The target was a polyketide cyclase/dehydrase from Actinomycetes: MWTTNYTQTTTAAPSAVWGALERLHSGTPLGPNSDAFELHGPFAVGTTLTITPQGQEPMQSTIVSLVADTTYADRTVFGDLELTFRHDLAPSADGGTTVTHTLIIDGPGSDDIGPELGPQISGDFPVAMAELLSAAEQSSE

The starting binder was a nanobody (VHH) of 113 residues: QVQLQESGGGLVQAGGSLRLSCAASGNSFRPFLMGWYRQAPGKEREFVAAIIGGGITHYADSVKGRFTISRDNAKNTVYLQMNSLKPEDTAVYYCASNSELYWGQGTQVTVSS

Backbone model:
Amino acid sequence: MWTTNYTQTTTAAPSAVWGALERLHSGTPLGPNSDAFELHGPFAVGTTLTITPQGQEPMQSTIVSLVADTTYADRTVFGDLELTFRHDLAPSADGGTTVTHTLIIDGPGSDDIGPELGPQISGDFPVAMAELLSAAEQSSE
Amino acid sequence: QVQLQESGGGLVQAGGSLRLSCAASGNSFRPFLMGWYRQAPGKEREFVAAIIGGGITHYADSVKGRFTISRDNAKNTVYLQMNSLKPEDTAVYYCASNSELYWGQGTQVTVSS
């Protein structure tokens, strides 16, 4: 298993960040750098979605964790590897939120390939986070 | 609209070599990930090899050191060089792109003892 994460804080409440996460994964872009999402059913564990990164072909993923205002994760199968994208929201003392994006690469040989593959996949986390938090802060009005 | 076509399969003696090709057709196809899978009669389809992004390769343990995956982006084609073939490598070989979203029809590889 190989993993990496990226954490930022926002003044937006967890419910506002969650609303932005749900909008994005339901197919509403949050900014010019958003991946395209197509949700194939209700926003719930077990629903599949098509993810089209900018300039790339679509890929299929499945929602594997969903706890409102707290955690969303989807998982893509990639050969004999699994790629899990997890988003965790934690309330902060000032009514805001600490948001963590996590990539988990698991499966045979993931320890060996992860250090090379992982950064290529997670390299947009800072930009994706910035768009998410901007959308959440705007919707707090 | 994307189609994948495997070729290069056939009958070969143990210890021999084959080179499989997977040609992609369709508008503006530029796969971030291409992979090879195989399915022997009565068995589940299993992962063989993948090539990712700018050239990161990943292999199943059963083929490491014997098989080499490569890609020619100008031709939209992925290759699987199979050396030191064994009867256990007998299967239909499929190529696939991006999390198994697009699949080819398969090409038969038969390795005689």
């Amino acid at each position: 298993m190989w993993t990496t994460n990226y954490t930022q804080t926002t003044t937006a409440a967890p419910s506002a960040v969650w609303g932005a996460l749900e909008r994005l994964h339901s197919g509403t872009p949050l900014g010019p750098n958003s991946d395209a999402f197509e949700l194939h059913g209700p926003f719930a564990v077990g629903t599949t979605l098509t993810i089209t990164p900018q300039g790339q072909e679509p890929m299929q993923s499945t929602i594997v964790s969903l706890v409102a205002d707290t955690t969303y994760a989807d998982r893509t199968v990639f050969g004999d590897l699994e790629l899990t994208f997890r988003h965790d929201l934690a309330p902060s003392a000032d009514g805001g939120t600490t948001v963590t994006h996590t990539l988990i690469i698991d499966g045979p040989g993931s320890d060996d390939i992860g250090p090379e593959l992982g950064p290529q996949i997670s390299g947009d986390f800072p930009v994706a986070m910035a768009e998410l938090l901007s959308a959440a802060e705007q919707s707090s009005e | 609209q994307v189609q994948l076509q495997e070729s290069g399969g056939g009958l070969v003696q143990a210890g021999g070599s084959l080179r499989l090709s997977c040609a992609a057709s369709g508008n503006s196809f530029r796969p971030f990930l291409m992979g090879w899978y195989r399915q022997a009669p009565g068995k589940e389809r299993e992962f063989v090899a993948a090539i990712i992004g700018g050239g990161i390769t990943h292999y199943a343990d059963s083929v490491k050191g014997r098989f080499t995956i490569s890609r020619d982006n100008a031709k939209n084609t992925v290759y699987l060089q199979m050396n030191s073939l064994k009867p256990e490598d007998t299967a239909v070989y499929y190529c696939a792109s991006n999390s198994e979203l697009y699949w080819g029809q398969g090409t038969q590889v038969t390795v005689s003892s």

The site combined three kinds of target surface. Helical residues I113, E116, L117, Q120 and I121 offered aliphatic side chains with polar neighbours. The strands contributed M59, Q60, T76, V77, F78 and L81, and the loops supplied G55 to P58, G79, D80 and P108. In the starting complex, the binder's CDR1 touched target E57 and F78, CDR2 lay against the helical residues, and CDR3 met the stretch from E57 to Q60. Binder framework residues Y37 and F47 covered target G79, with Y37 hydrogen bonded to its backbone.

All structures and effects described here came from computation, and none was measured. Residues are numbered sequentially along each chain, without an antibody numbering scheme. Each design was made from, and compared with, the best one so far, called the reference.

The replacement H58->N in CDR2 was predicted to weaken binding. The histidine had formed a hydrogen bond to target D80 while resting against L81 and I113. Asparagine retained only the I113 contact, and binder S99 lost its bond to the target V77 backbone. The smaller amide apparently could not serve both the polar and the nonpolar neighbours of the ring.

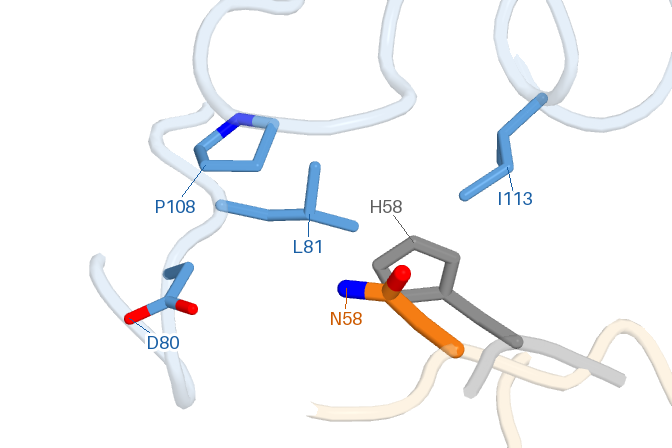
H58->N beside target D80, L81, P108 and I113, with the old side chain in gray, the new one in orange and target residues in blue. Dashes in these pictures mark polar contacts in a single prediction; the text follows the consensus of the predictions, so the two can differ.

With L33->M in CDR1, the nanobody was predicted to bind more tightly. Both side chains lay against target F78, but the unbranched, flexible methionine may have fitted the ring better. CDR3 also adjusted: N98 reached target M59, and S99 moved its hydrogen bond from the backbone of V77 to that of Q60. This design became the reference.

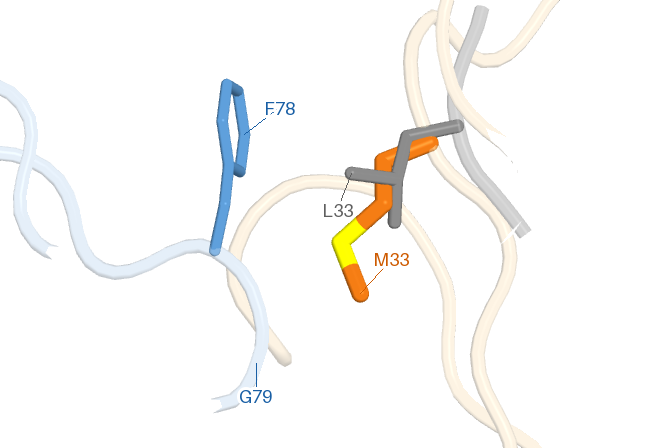
L33->M with target F78 and G79.

The predicted effect of G53->W/N98->A was negative. Tryptophan in CDR2 only grazed target Q120, as glycine had. In CDR3, asparagine had bonded to the backbone of target E57 and P58 and touched P58 and M59, whereas alanine offered only a bond from its own backbone to E57. Binder Y37 also let go of target G79. Removal of the amide was a plausible cause, although the tryptophan may have contributed.

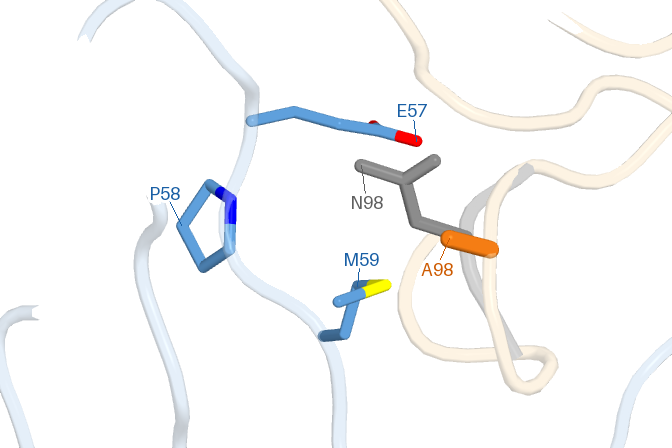
N98->A with target E57, P58 and M59.

I52->K in CDR2 gave a design predicted to bind much more weakly. Isoleucine had rested on target L117, and with lysine no reliable bound arrangement was obtained, so new contacts could not be assigned. Placing a charge against this hydrophobic surface probably cost hydration with little in return.

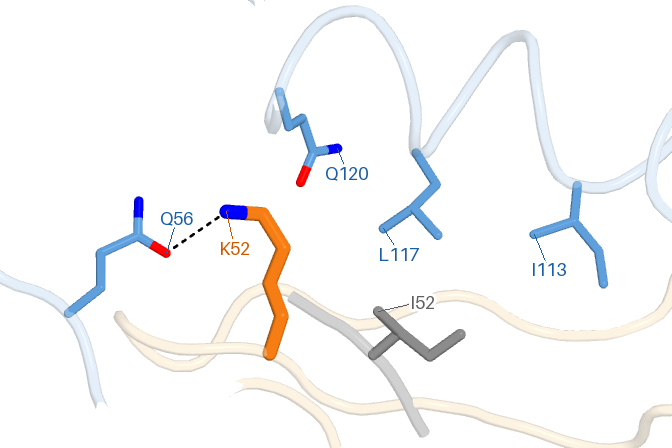
I52->K with target Q56, I113, L117 and Q120.

Weaker binding was predicted for F32->N/M33->F/S99->H. Binder F32 in CDR1 had spanned target F78, L117 and I121, and asparagine exchanged these contacts for a hydrogen bond to Q56. The new F33 touched target F78 and G79, while binder Y37 lost its hold on G79. H99 lay against target M59 and F78 without the serine's bond to Q60. The new contacts seemed not to repay those lost, but no one replacement could be blamed.

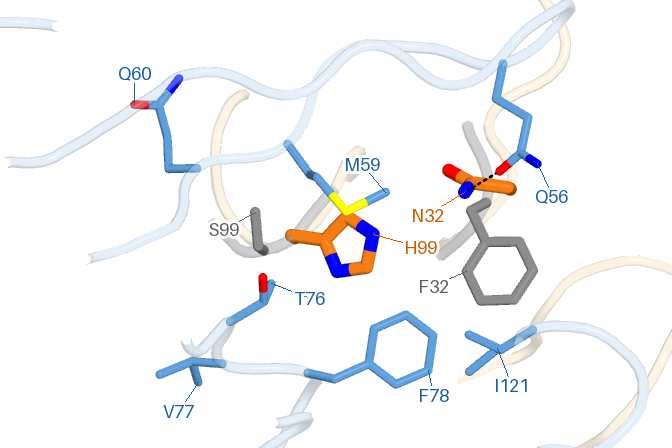
S99->H and F32->N with target Q56, M59, Q60, T76, V77, F78 and I121.

G54->L in CDR2 left predicted binding essentially unchanged. Glycine had scarcely reached target Q120, whereas leucine lay against it and formed a hydrogen bond through its own backbone. Contact with a flexible polar side chain may have been worth little, and the replacement was not kept at this point.

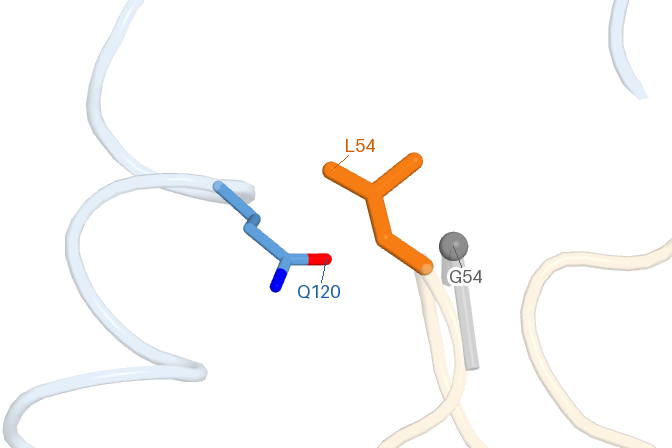
G54->L with target Q120.

For P31->D/I52->V/G53->S, the predicted effect was strongly negative. Aspartate in CDR1 touched target E57 and bonded to its backbone, where proline had made only marginal contact. Valine still met L117, and serine gained a hydrogen bond to Q120. However, binder I56 lost target L117, and N98 and S99 lost their bonds to the P58 and Q60 backbone. Repulsion between D31 and target E57, together with thinner coverage of L117, may have outweighed the new bonds.

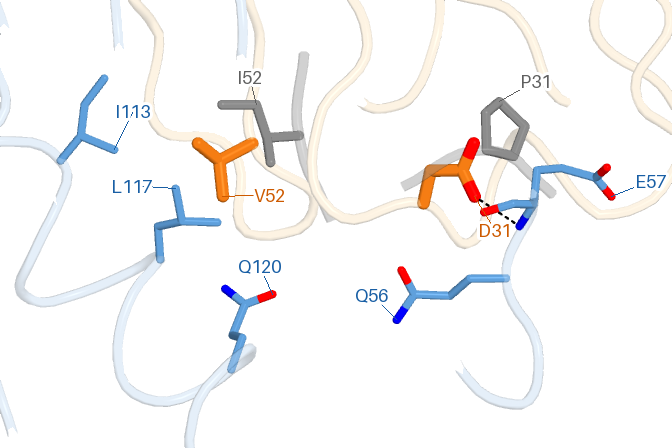
I52->V and P31->D with target Q56, E57, I113, L117 and Q120.

The CDR1 pair F29->G/P31->I was predicted to tighten binding. Both original residues had only brushed target E57. Now the backbone of G29 bonded to it and I31 lay against it, while binder V2 and N27 came into contact and the S28 backbone added a further bond. Removing a bulky ring and a rigid proline probably let the loop close around the glutamate. Both replacements entered the reference, their separate shares unresolved.

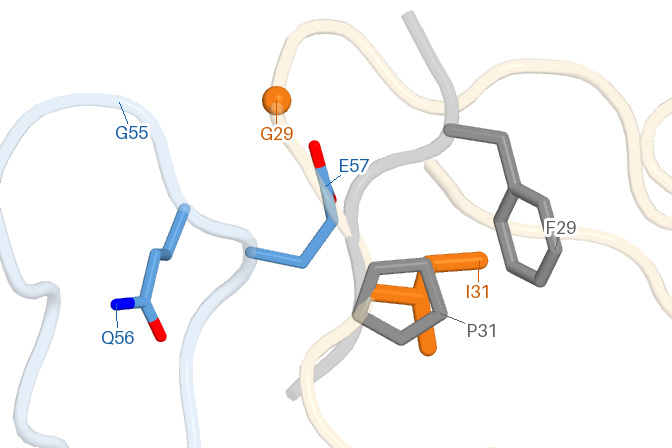
F29->G and P31->I with target G55, Q56 and E57, the old binder superimposed on the new pose.

N27->S/G29->P had a negative predicted effect. Serine made no lasting contact where asparagine had touched target E57. Proline lay along G55, Q56 and E57 but, lacking an amide hydrogen, could not donate a backbone hydrogen bond. The bonds to E57 from the backbone of binder residues 28 and 29 both disappeared, suggesting that added surface contact was a poor substitute for them.

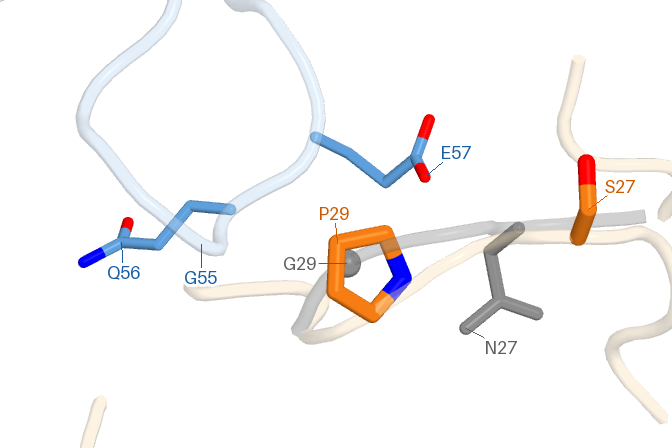
G29->P and N27->S with target G55, Q56 and E57.

The design carrying F32->Y/H58->F was predicted to bind more weakly. Tyrosine kept the contacts with target Q56 and F78 but lost L117 and I121, perhaps because its hydroxyl suited that nonpolar surface poorly. Phenylalanine at 58 preserved the contacts with L81 and I113 but could not bond to D80. Each replacement thus kept a ring while giving up part of its predecessor's role, and either could have been responsible.

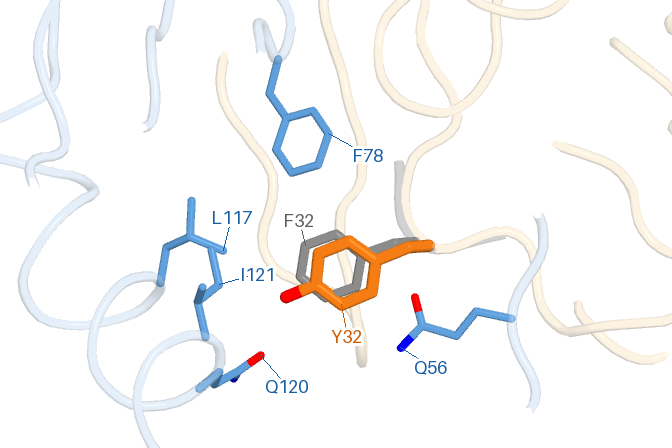
F32->Y with target Q56, F78, L117, Q120 and I121.

Far weaker binding was predicted after G29->N/I31->K/Y102->T. Lysine formed a salt bridge with target E57, and asparagine bonded to the Q56 backbone, but the bonds from binder S28 and the position 29 backbone to E57 were lost, as was the N27 contact. Threonine in CDR3 gave up what had been only a faint touch on target E57 and P58. The ion pair apparently did not compensate for disturbing the loop's hold on the glutamate.

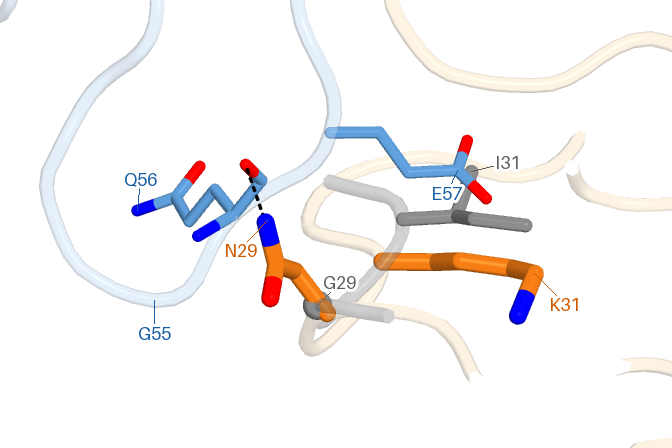
G29->N and I31->K with target G55, Q56 and E57.

R30->V/G54->L/I56->V had a positive predicted effect, and all three were carried into the reference. V30 in CDR1 kept the arginine's main-chain bonds to target G55 and E57, and V56 in CDR2 kept the isoleucine's contacts with I113, E116 and L117. L54 added side-chain contact with Q120 to a backbone bond that glycine had by then acquired. These small differences did not explain the gain. G54->L alone had been neutral in an earlier reference, which hinted at the valines without establishing their role.

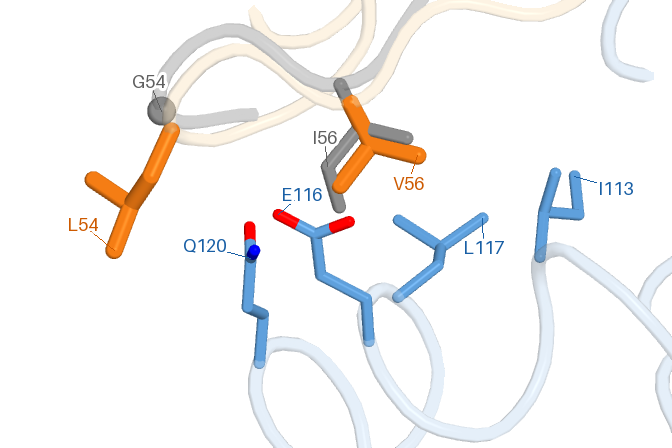
I56->V and G54->L with target I113, E116, L117 and Q120.

The combination I31->Y/G53->I/S99->A was predicted to bind much more weakly. Tyrosine met target E57 as isoleucine had, and I53 barely reached Q56. Alanine lost the serine's bond to the Q60 backbone and its close contact with F78. Binder F32 shifted from target Q56 toward M59 and L83, and L54 lost its bond to Q120. The missing hydroxyl and the added bulk may both have unsettled the loops.

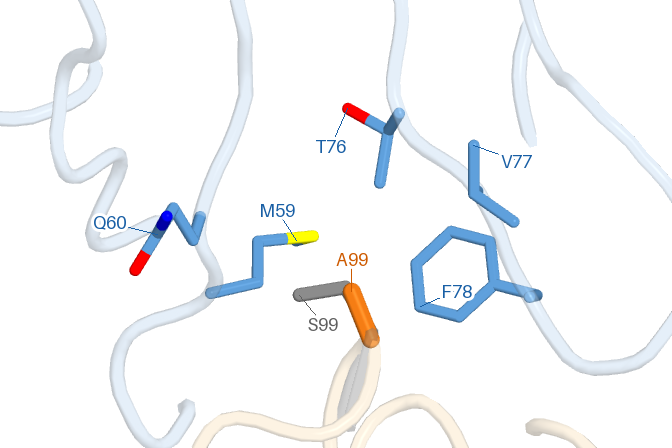
S99->A with target M59, Q60, T76, V77 and F78.

V56->K alone lowered the predicted affinity. Lysine formed a salt bridge with target E116 and still touched I113, but it lost the valine's contact with L117. Since both isoleucine and valine had covered that leucine, nonpolar contact here appeared to be worth more than an ion pair that had to compete with water.

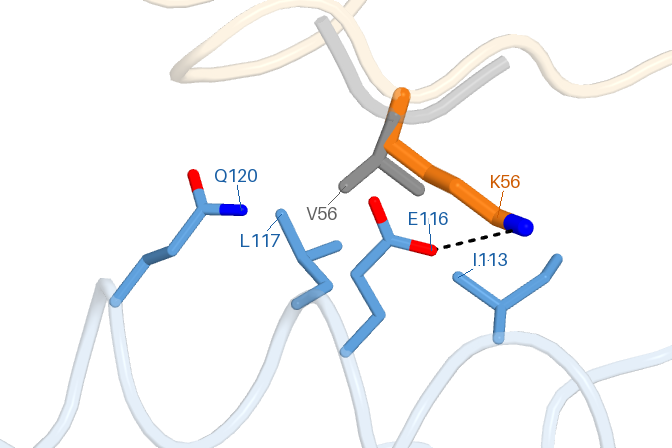
V56->K with target I113, E116, L117 and Q120.

G29->K made no appreciable difference to predicted binding, and glycine was retained. Lysine preserved the backbone bond to target E57 and added contacts along G55 to E57, although binder S28 lost its side-chain bond to the glutamate. The position therefore did not require glycine. The backbone bond, absent with proline and asparagine, seemed more important than side-chain size.

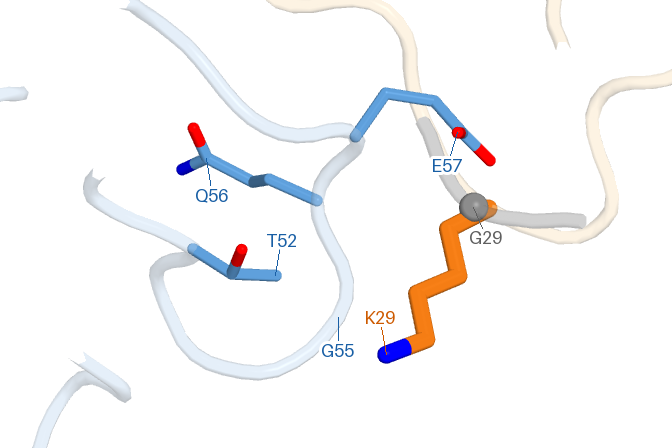
G29->K with target T52, G55, Q56 and E57.

With M33->I/V56->P, the predicted effect was negative. Proline touched the same helical residues as valine, and isoleucine reached target M59 as well as F78. However, binder F32 and S99 both lost contact with F78. The branched isoleucine may have rearranged the side chains around that ring, though a constraint imposed on CDR2 by proline could not be excluded.

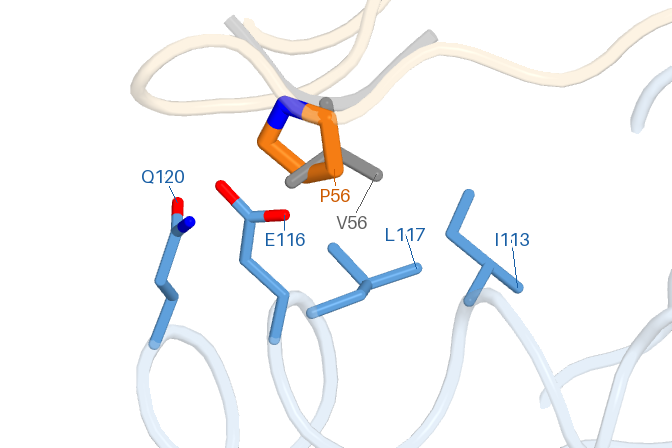
V56->P with target I113, E116, L117 and Q120.

L54->V was predicted to bind about as tightly as the reference, which stayed in place. Valine kept the backbone bond to target Q120 and lost the side-chain contact. As with the earlier comparison of glycine and leucine, that contact appeared to contribute little.

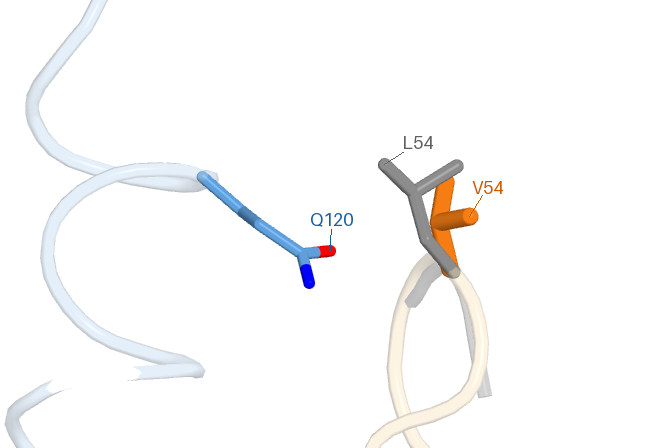
L54->V with target Q120.

L54->S/S99->R was predicted to weaken binding. Serine at 54 still bonded to target Q120. Arginine extended over M59, T76 and V77 but gave up the Q60 bond and F78 contact of S99. Binder F32 also lost target Q56 and F78, and Y37 lost its bond to G79. Given the tolerance seen at 54, the bulky arginine was the likelier cause, although it was not tested alone.

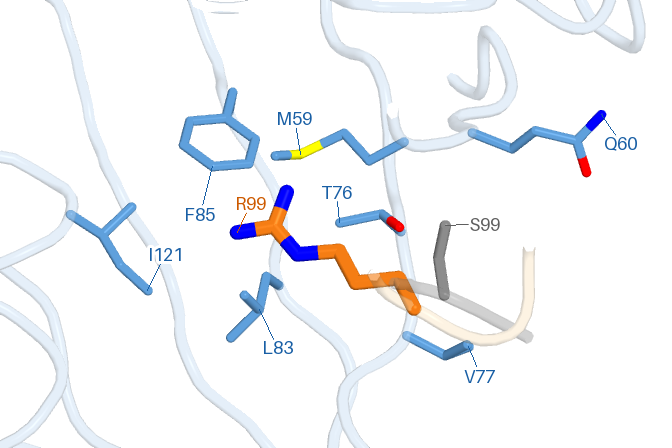
S99->R with target M59, Q60, T76, V77, L83, F85 and I121.

The best design overall carried F29->G/R30->V/P31->I/L33->M/G54->L/I56->V. It was predicted to bind far more tightly than the starting nanobody, and its interface was modelled with confidence.

Its sequence was: QVQLQESGGGLVQAGGSLRLSCAASGNSGVIFMMGWYRQAPGKEREFVAAIIGLGVTHYADSVKGRFTISRDNAKNTVYLQMNSLKPEDTAVYYCASNSELYWGQGTQVTVSS

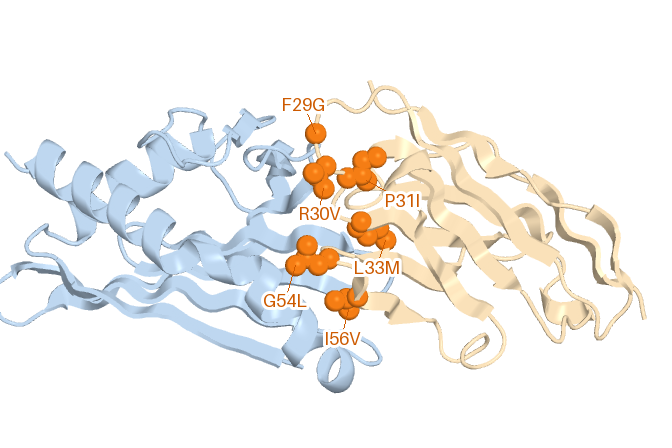
The whole final complex, with the target in pale blue, the binder in pale orange and side chains that differ from the start as orange spheres.

Taken together, the predictions favored a CDR1 that held target E57 through the backbone of binder residues 28 to 30, with glycine or lysine at 29 and, in the best design, valine at 30 and isoleucine at 31. Against target F78 they favored methionine at 33, alongside a phenylalanine at 32 that also reached I121. The helical patch around target L117 called for aliphatic side chains at binder positions 52 and 56, and histidine at 58 combined a bond to D80 with contact on L81 and I113. Small polar residues, N98 and S99, suited the target backbone from E57 to Q60, while framework Y37 and F47 covered G79. Position 54 accepted glycine, leucine or valine.

The clearest things to avoid, by prediction, were lysine at 52 or 56 and asparagine at 58. Less certainly, because they were tried only in combination, the predictions disfavored proline or asparagine at 29, a charge at 31, a polar group at 32, and replacement of G53, N98 or S99. New salt bridges brought no predicted gain in designs that gave up backbone hydrogen bonds or hydrophobic contact.